Mutating a minibinder against a YgiT-type zinc finger protein

The target is a YgiT-type zinc finger protein from a Deltaproteobacteria bacterium.

Target sequence: MKTMPGKCSQCGSRTYSGRTTMQTDLIEIQNIPCTVCQECGEEQIGQRVQKNIDKLLERAGKGKLKTRVVVM

Starting binder sequence: SARAVRRFRRWFRRNGSRRIRRALRELIAEARRRLAAGLPADVRREVEEGNTRFTVDARGDEVRPTSFRYRNGNWSQRRFDLSLDDLEAVVN

All structures and effects on binding described here are computational predictions, not laboratory measurements.

1. Trp75Met makes the binder far more likely to bind, by the model. On the binder's fourth strand, Trp75 pairs its backbone with target Ile45, rests against Ile45 and Gln50, and hydrogen-bonds to Gln50. Methionine gives up that last bond but also reaches target Met22 and Ile53, while binder Arg78 loses a salt bridge to target Glu42. A slimmer nonpolar side chain may suit this largely hydrophobic patch better than a bulky ring. The mutation is kept.

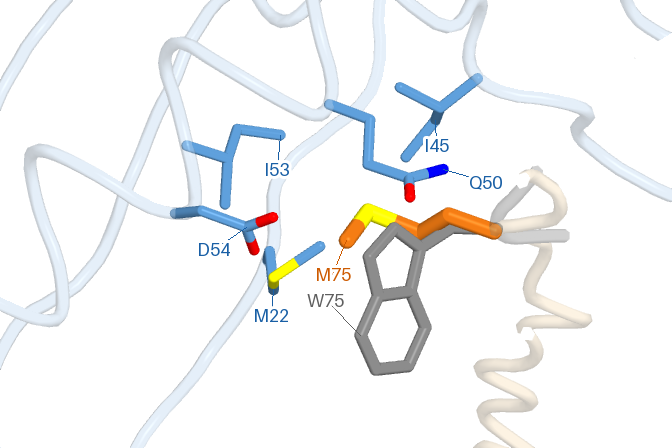
Trp75Met, with the old side chain in gray, the new one in orange, and target Met22, Ile45, Gln50, Ile53 and Asp54 in blue. The close-ups each come from a single predicted structure, whose polar contacts are dashed; the discussion ignores those that don't recur across predictions.

2. With Met75Leu, the model finds binding far less likely than for the best design so far. Leucine holds on to target Ile45 and Gln50 but misses Met22 and Ile53, and binder Ser76, Gln77 and Arg79 lose some packing as well. Both side chains are nonpolar, so the difficulty may be how a branched one sits in these particular surroundings. Met75 stays.

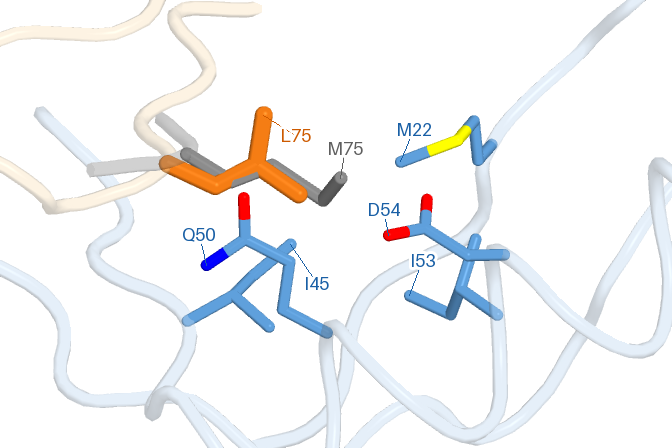
Met75Leu beside target Met22, Ile45, Gln50 and Ile53.

3. The mutant Glu46Ile/Thr55Leu/Asn74Gly is predicted to be more likely to bind. On the binder's first strand, Ile46 lies against target Asp25, where glutamate had brought two negative charges together. On the second, Leu55 meets target Gln23 and Thr24, whereas threonine had no lasting contact. Loop position 74 only grazes the target before and after. Elsewhere, binder Arg44, Tyr70 and Arg71 gain contacts, while Ser76 loses some and Met75 leaves target Ile53. Reduced repulsion and added packing are plausible causes, though no single mutation can be credited. All three are carried forward.

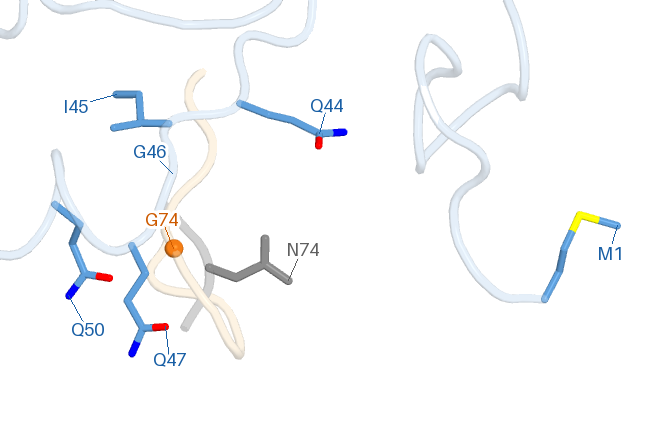
Asn74Gly near target Gln44, Ile45, Gly46, Gln47 and Gln50.

4. Phe68Gln leaves the modelled likelihood of binding about the same. This third-strand position touches target Met22 with either side chain, and glutamine adds a hydrogen bond to the backbone of target Gln23. Binder Ser76 regains a hydrogen bond to target Glu42, but binder Tyr70 loses its hold on target Gln50 and Asp54. The gains and losses may cancel, and the mutation is not adopted.

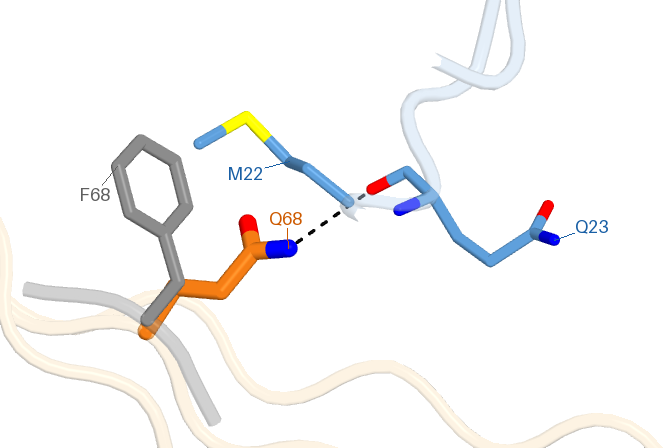
Phe68Gln with target Met22 and Gln23.

5. Arg44Thr/Gly74Thr/Ser76Lys is less likely to bind, according to the model. On the fourth strand, Lys76 gains a salt bridge to target Glu42 and a hydrogen bond to Ser9, while binder Thr74 only skims the surface. However, Thr44 lacks the arginine's hydrogen bond to the backbone of target Thr24, and binder Ile46 and Leu55 come away from target residues 23 to 25. Losing that side of the interface may outweigh the new charge pair. The mutant is dropped.

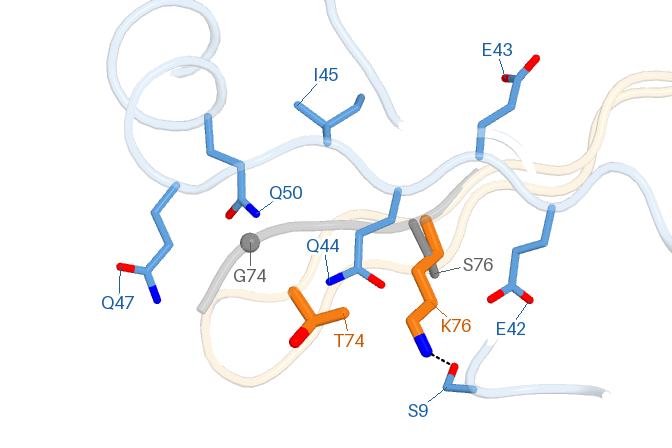
Ser76Lys and Gly74Thr among target Ser9, Glu42, Gln44 and Gln50.

6. Tyr70Phe makes predicted binding far less likely. From the binder's third strand, Tyr70 leans on Gln50 and Asp54 of the target's helix and hydrogen-bonds to Asp54. Phenylalanine, lacking only the hydroxyl, retains just the Gln50 contact. The hydroxyl therefore seems valuable, although mutant 4 loses the same bond at no net cost, so that bond may not be the whole explanation. Tyr70 is retained.

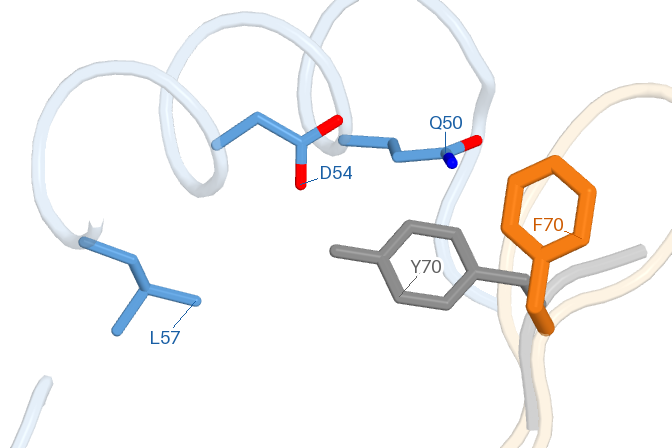
Tyr70Phe facing target Gln50, Asp54 and Leu57.

7. The pair Tyr70Phe/Met75Leu is also far less likely to bind in the model. Binder position 70 again loses target Asp54, while Leu75 makes the same contacts with target Ile45 and Gln50 as methionine. Because Tyr70Phe alone causes a large setback, this result says little about leucine, and neither mutation is taken up.

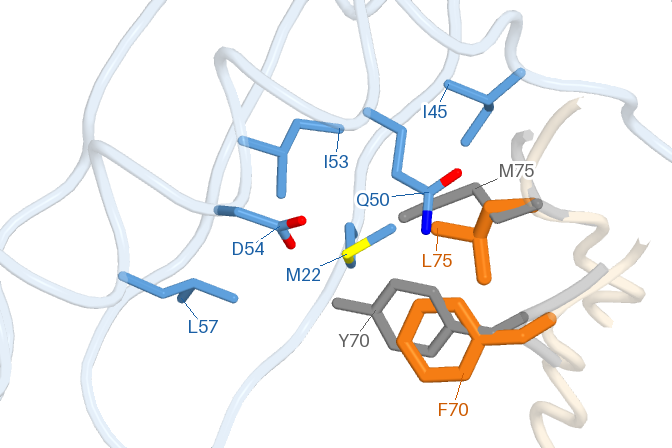
Tyr70Phe and Met75Leu with target Met22, Ile45, Gln50 and Asp54.

8. For Met75Gln, the prediction is a much lower likelihood of binding. Glutamine preserves the contacts with target Ile45 and Gln50 and even reaches Met22. Binder Gly73 and Ser76 gain hydrogen bonds, though Tyr70 no longer presses against target Asp54. The contacts do not readily explain so large a drop; one possibility is the cost of stripping water from a polar amide beside nonpolar side chains. The best design so far is unchanged.

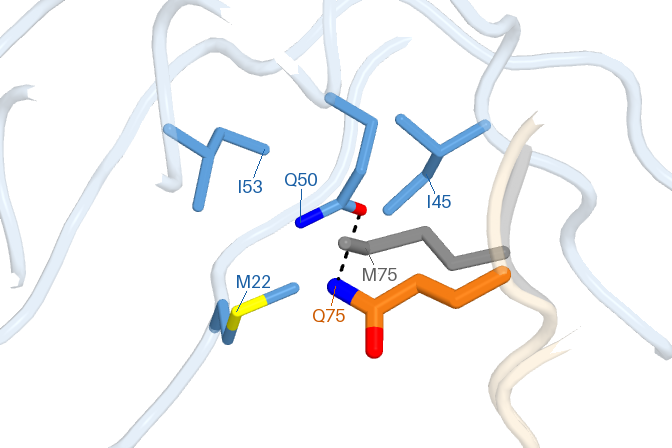
Met75Gln against target Met22, Ile45, Gln50 and Ile53.

9. Tyr70Leu/Met75Tyr/Arg79Tyr comes out of the model far less likely to bind. The mutant cannot be placed reliably on the target, so its contacts are unknown. It removes the binder hydroxyl that bonds to target Asp54, puts a ring at position 75, and takes away the fourth-strand arginine that hydrogen-bonds to target Thr20 and forms a salt bridge with Glu43. Any of these could contribute, and all are discarded.

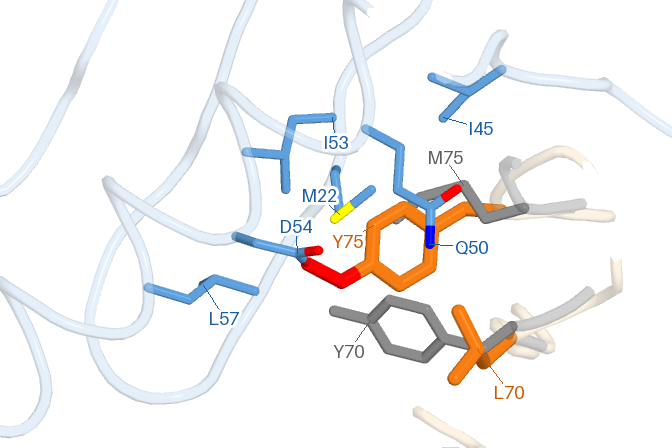
Met75Tyr and Tyr70Leu shown with target Met22, Ile45, Gln50 and Asp54.

10. Phe68Gln/Met75Leu is more likely to bind than the best design so far, by the model. Gln68 stays against target Met22 and hydrogen-bonds to the backbone of Gln23, while binder Leu75 now reaches target Met22 as well as Ile45 and Gln50. Phe68Gln alone is neutral, and Met75Leu is very harmful in an earlier design, so leucine's value appears to depend on its surroundings. Gln68, the mutations from mutant 3, or both may let it settle into the patch. Both new mutations are kept.

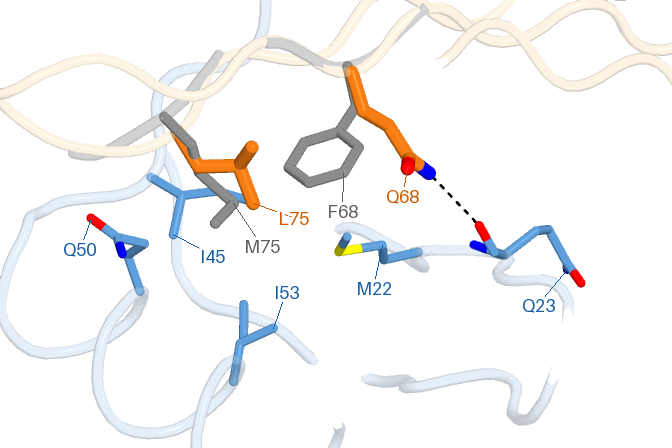
Phe68Gln and Met75Leu next to target Met22, Gln23, Ile45 and Gln50.

11. Leu75Tyr lowers the computed likelihood of binding. Tyrosine keeps leucine's contacts, extends to target Ile53 and hydrogen-bonds to Asp54. Meanwhile, binder Tyr70 loses its own bond to Asp54 and its contact with target Gln50, and binder Gln68 leaves target Met22. Despite further gains at binder Gly74, Gln77 and Arg78, the large ring seems to win its contacts at its neighbours' expense. Leu75 stays.

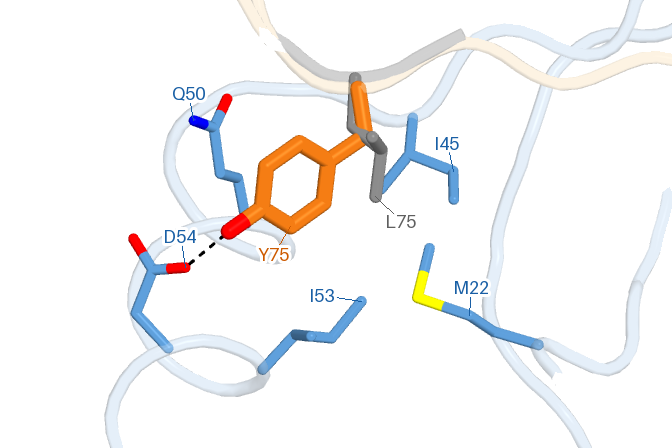
Leu75Tyr amid target Met22, Ile45, Gln50, Ile53 and Asp54.

12. The model rates Arg7Lys/Leu75Met as less likely to bind. From the binder's first helix, Arg7 hydrogen-bonds to the backbone of target Gln38 and Glu39 and lies against Cys40; lysine keeps only the Glu39 bond. Met75 touches target Met22 and retains the backbone pairing, but lacks leucine's packing with Ile45 and Gln50. Other contacts shift too, including loss of the bond from binder Tyr70 to target Asp54. Either mutation could be responsible, and neither is kept.

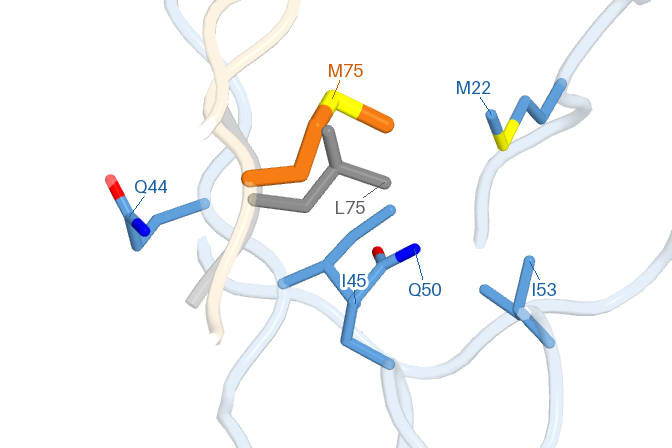
Leu75Met near target Met22, Gln44, Ile45 and Gln50.

13. With Arg71Leu/Arg78Lys/Arg79Asp, binding is predicted to be far less likely. Loop position 71 has little contact either way. On the fourth strand, Lys78 still touches target Glu42 but loses arginine's hydrogen bond and packing at Cys40. Binder Asp79 puts a negative charge beside target Glu43, where there had been a salt bridge, and binder Ile46 and Tyr70 also lose contacts. Repulsion from this acidic strand is a reasonable suspect, though it is not tested alone. The mutant is set aside.

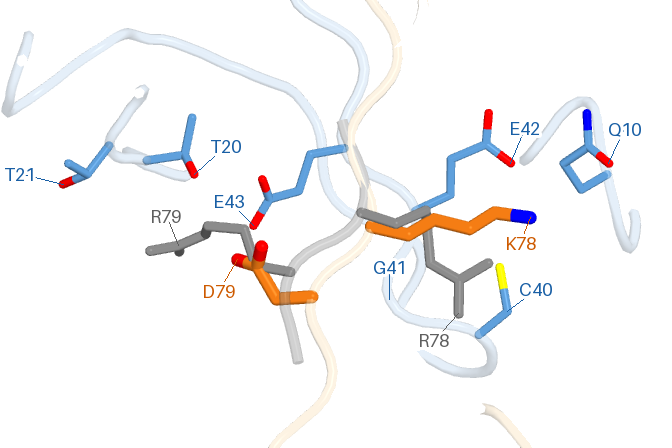
Arg78Lys and Arg79Asp opposite target Thr20, Cys40, Glu42 and Glu43.

14. Arg7Ile gives a design that the model considers less likely to bind. Isoleucine merely brushes target Glu39 and Cys40, and its side chain cannot donate the hydrogen bonds that arginine offers this loop's backbone. The bond from binder Tyr70 to target Asp54 also disappears. Together with mutant 12, this suggests that the loop favors arginine's long reach and forked, hydrogen-bonding tip. Arg7 remains.

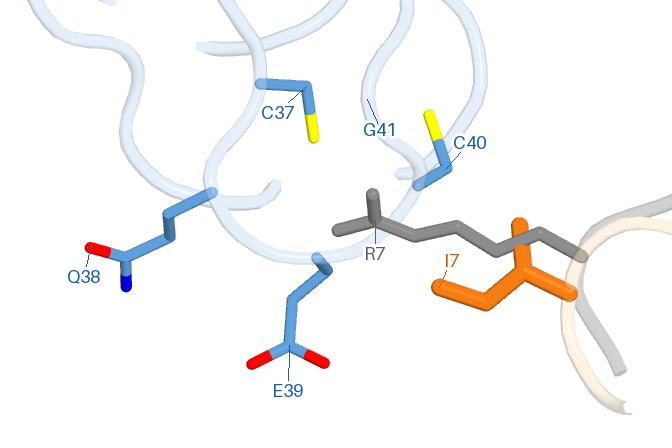
Arg7Ile beside target Gln38, Glu39 and Cys40.

15. Tyr70Lys/Gly74Thr sharply reduces the predicted likelihood of binding. Lys70 keeps contact with target Gln50 and forms a salt bridge with Asp54, while binder Thr74, like glycine, makes only glancing contact. These contacts do not account for the result. A flexible lysine may be a poor substitute for the ring, or the loop may need glycine's backbone freedom. Both mutations are rejected.

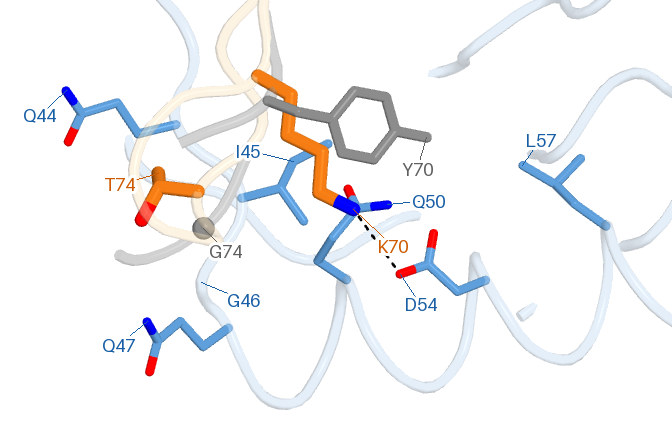
Tyr70Lys and Gly74Thr with target Gln44, Gln47, Gln50 and Asp54.

16. Ile46Arg/Arg79Tyr is far less likely to bind, by the model. No dependable bound arrangement emerges, so new contacts cannot be described. The mutations replace the isoleucine resting on target Asp25 and the arginine that engages target Thr20 and Glu43. Every mutant lacking Arg79 fares badly, which hints that it matters, but each carries other mutations too. This pair is not kept.

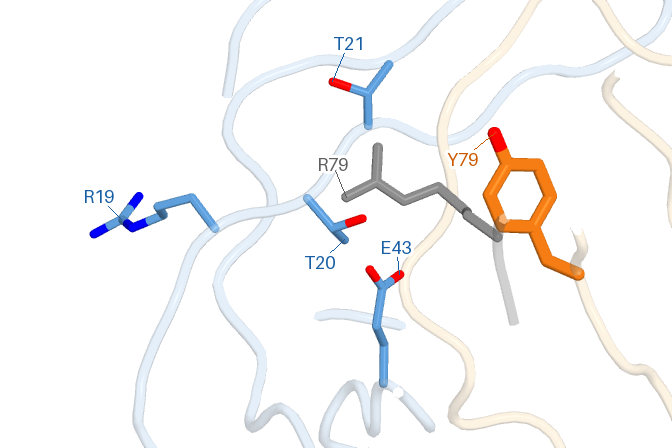
Arg79Tyr, with the mutant overlaid on the earlier design's pose, near target Arg19, Thr20, Thr21 and Glu43.

The best design overall is mutant 10, which differs from the start by Glu46Ile/Thr55Leu/Phe68Gln/Asn74Gly/Trp75Leu. The model is confident of its interface and finds it far more likely to bind than the starting design.

Final binder sequence: SARAVRRFRRWFRRNGSRRIRRALRELIAEARRRLAAGLPADVRRIVEEGNTRFLVDARGDEVRPTSQRYRNGGLSQRRFDLSLDDLEAVVN

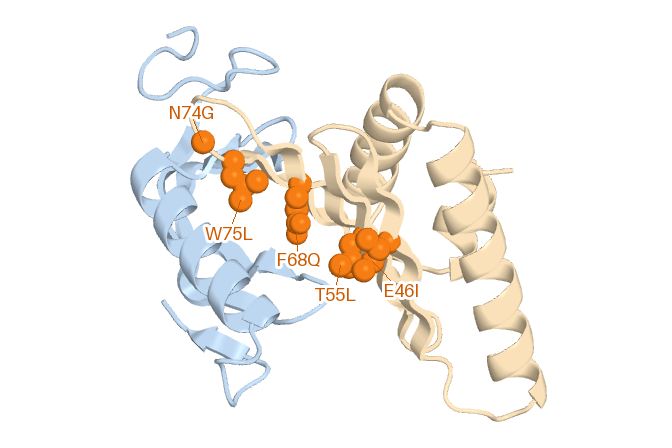
The whole final complex, with the target in pale blue, the binder in pale orange and the side chains that differ from the start as orange spheres.

Against this target, the predictions favor a binder whose fourth strand pairs its backbone with target Glu43 and Ile45, through Gln77 and position 75. That position prefers a medium-sized nonpolar side chain facing target Met22, Ile45 and Gln50: methionine in the earlier designs, leucine in the later one with Gln68. Large rings and glutamine do worse there. Nearby, binder position 70 favors tyrosine, whose ring and hydroxyl meet target Gln50 and Asp54.

Along the acidic stretch from target Gln38 to Glu43, the favored design keeps arginine at binder positions 7, 78 and 79 for hydrogen bonds and charge pairing, though only Arg7 is tested alone. Across from target residues 23 to 25, it combines a hydrogen bond from Arg44 with nonpolar Ile46 and Leu55, all judged only in groups. The predictions argue against placing negative charges beside target Asp25 or Glu43, and against gaining a contact in one spot while loosening established ones elsewhere.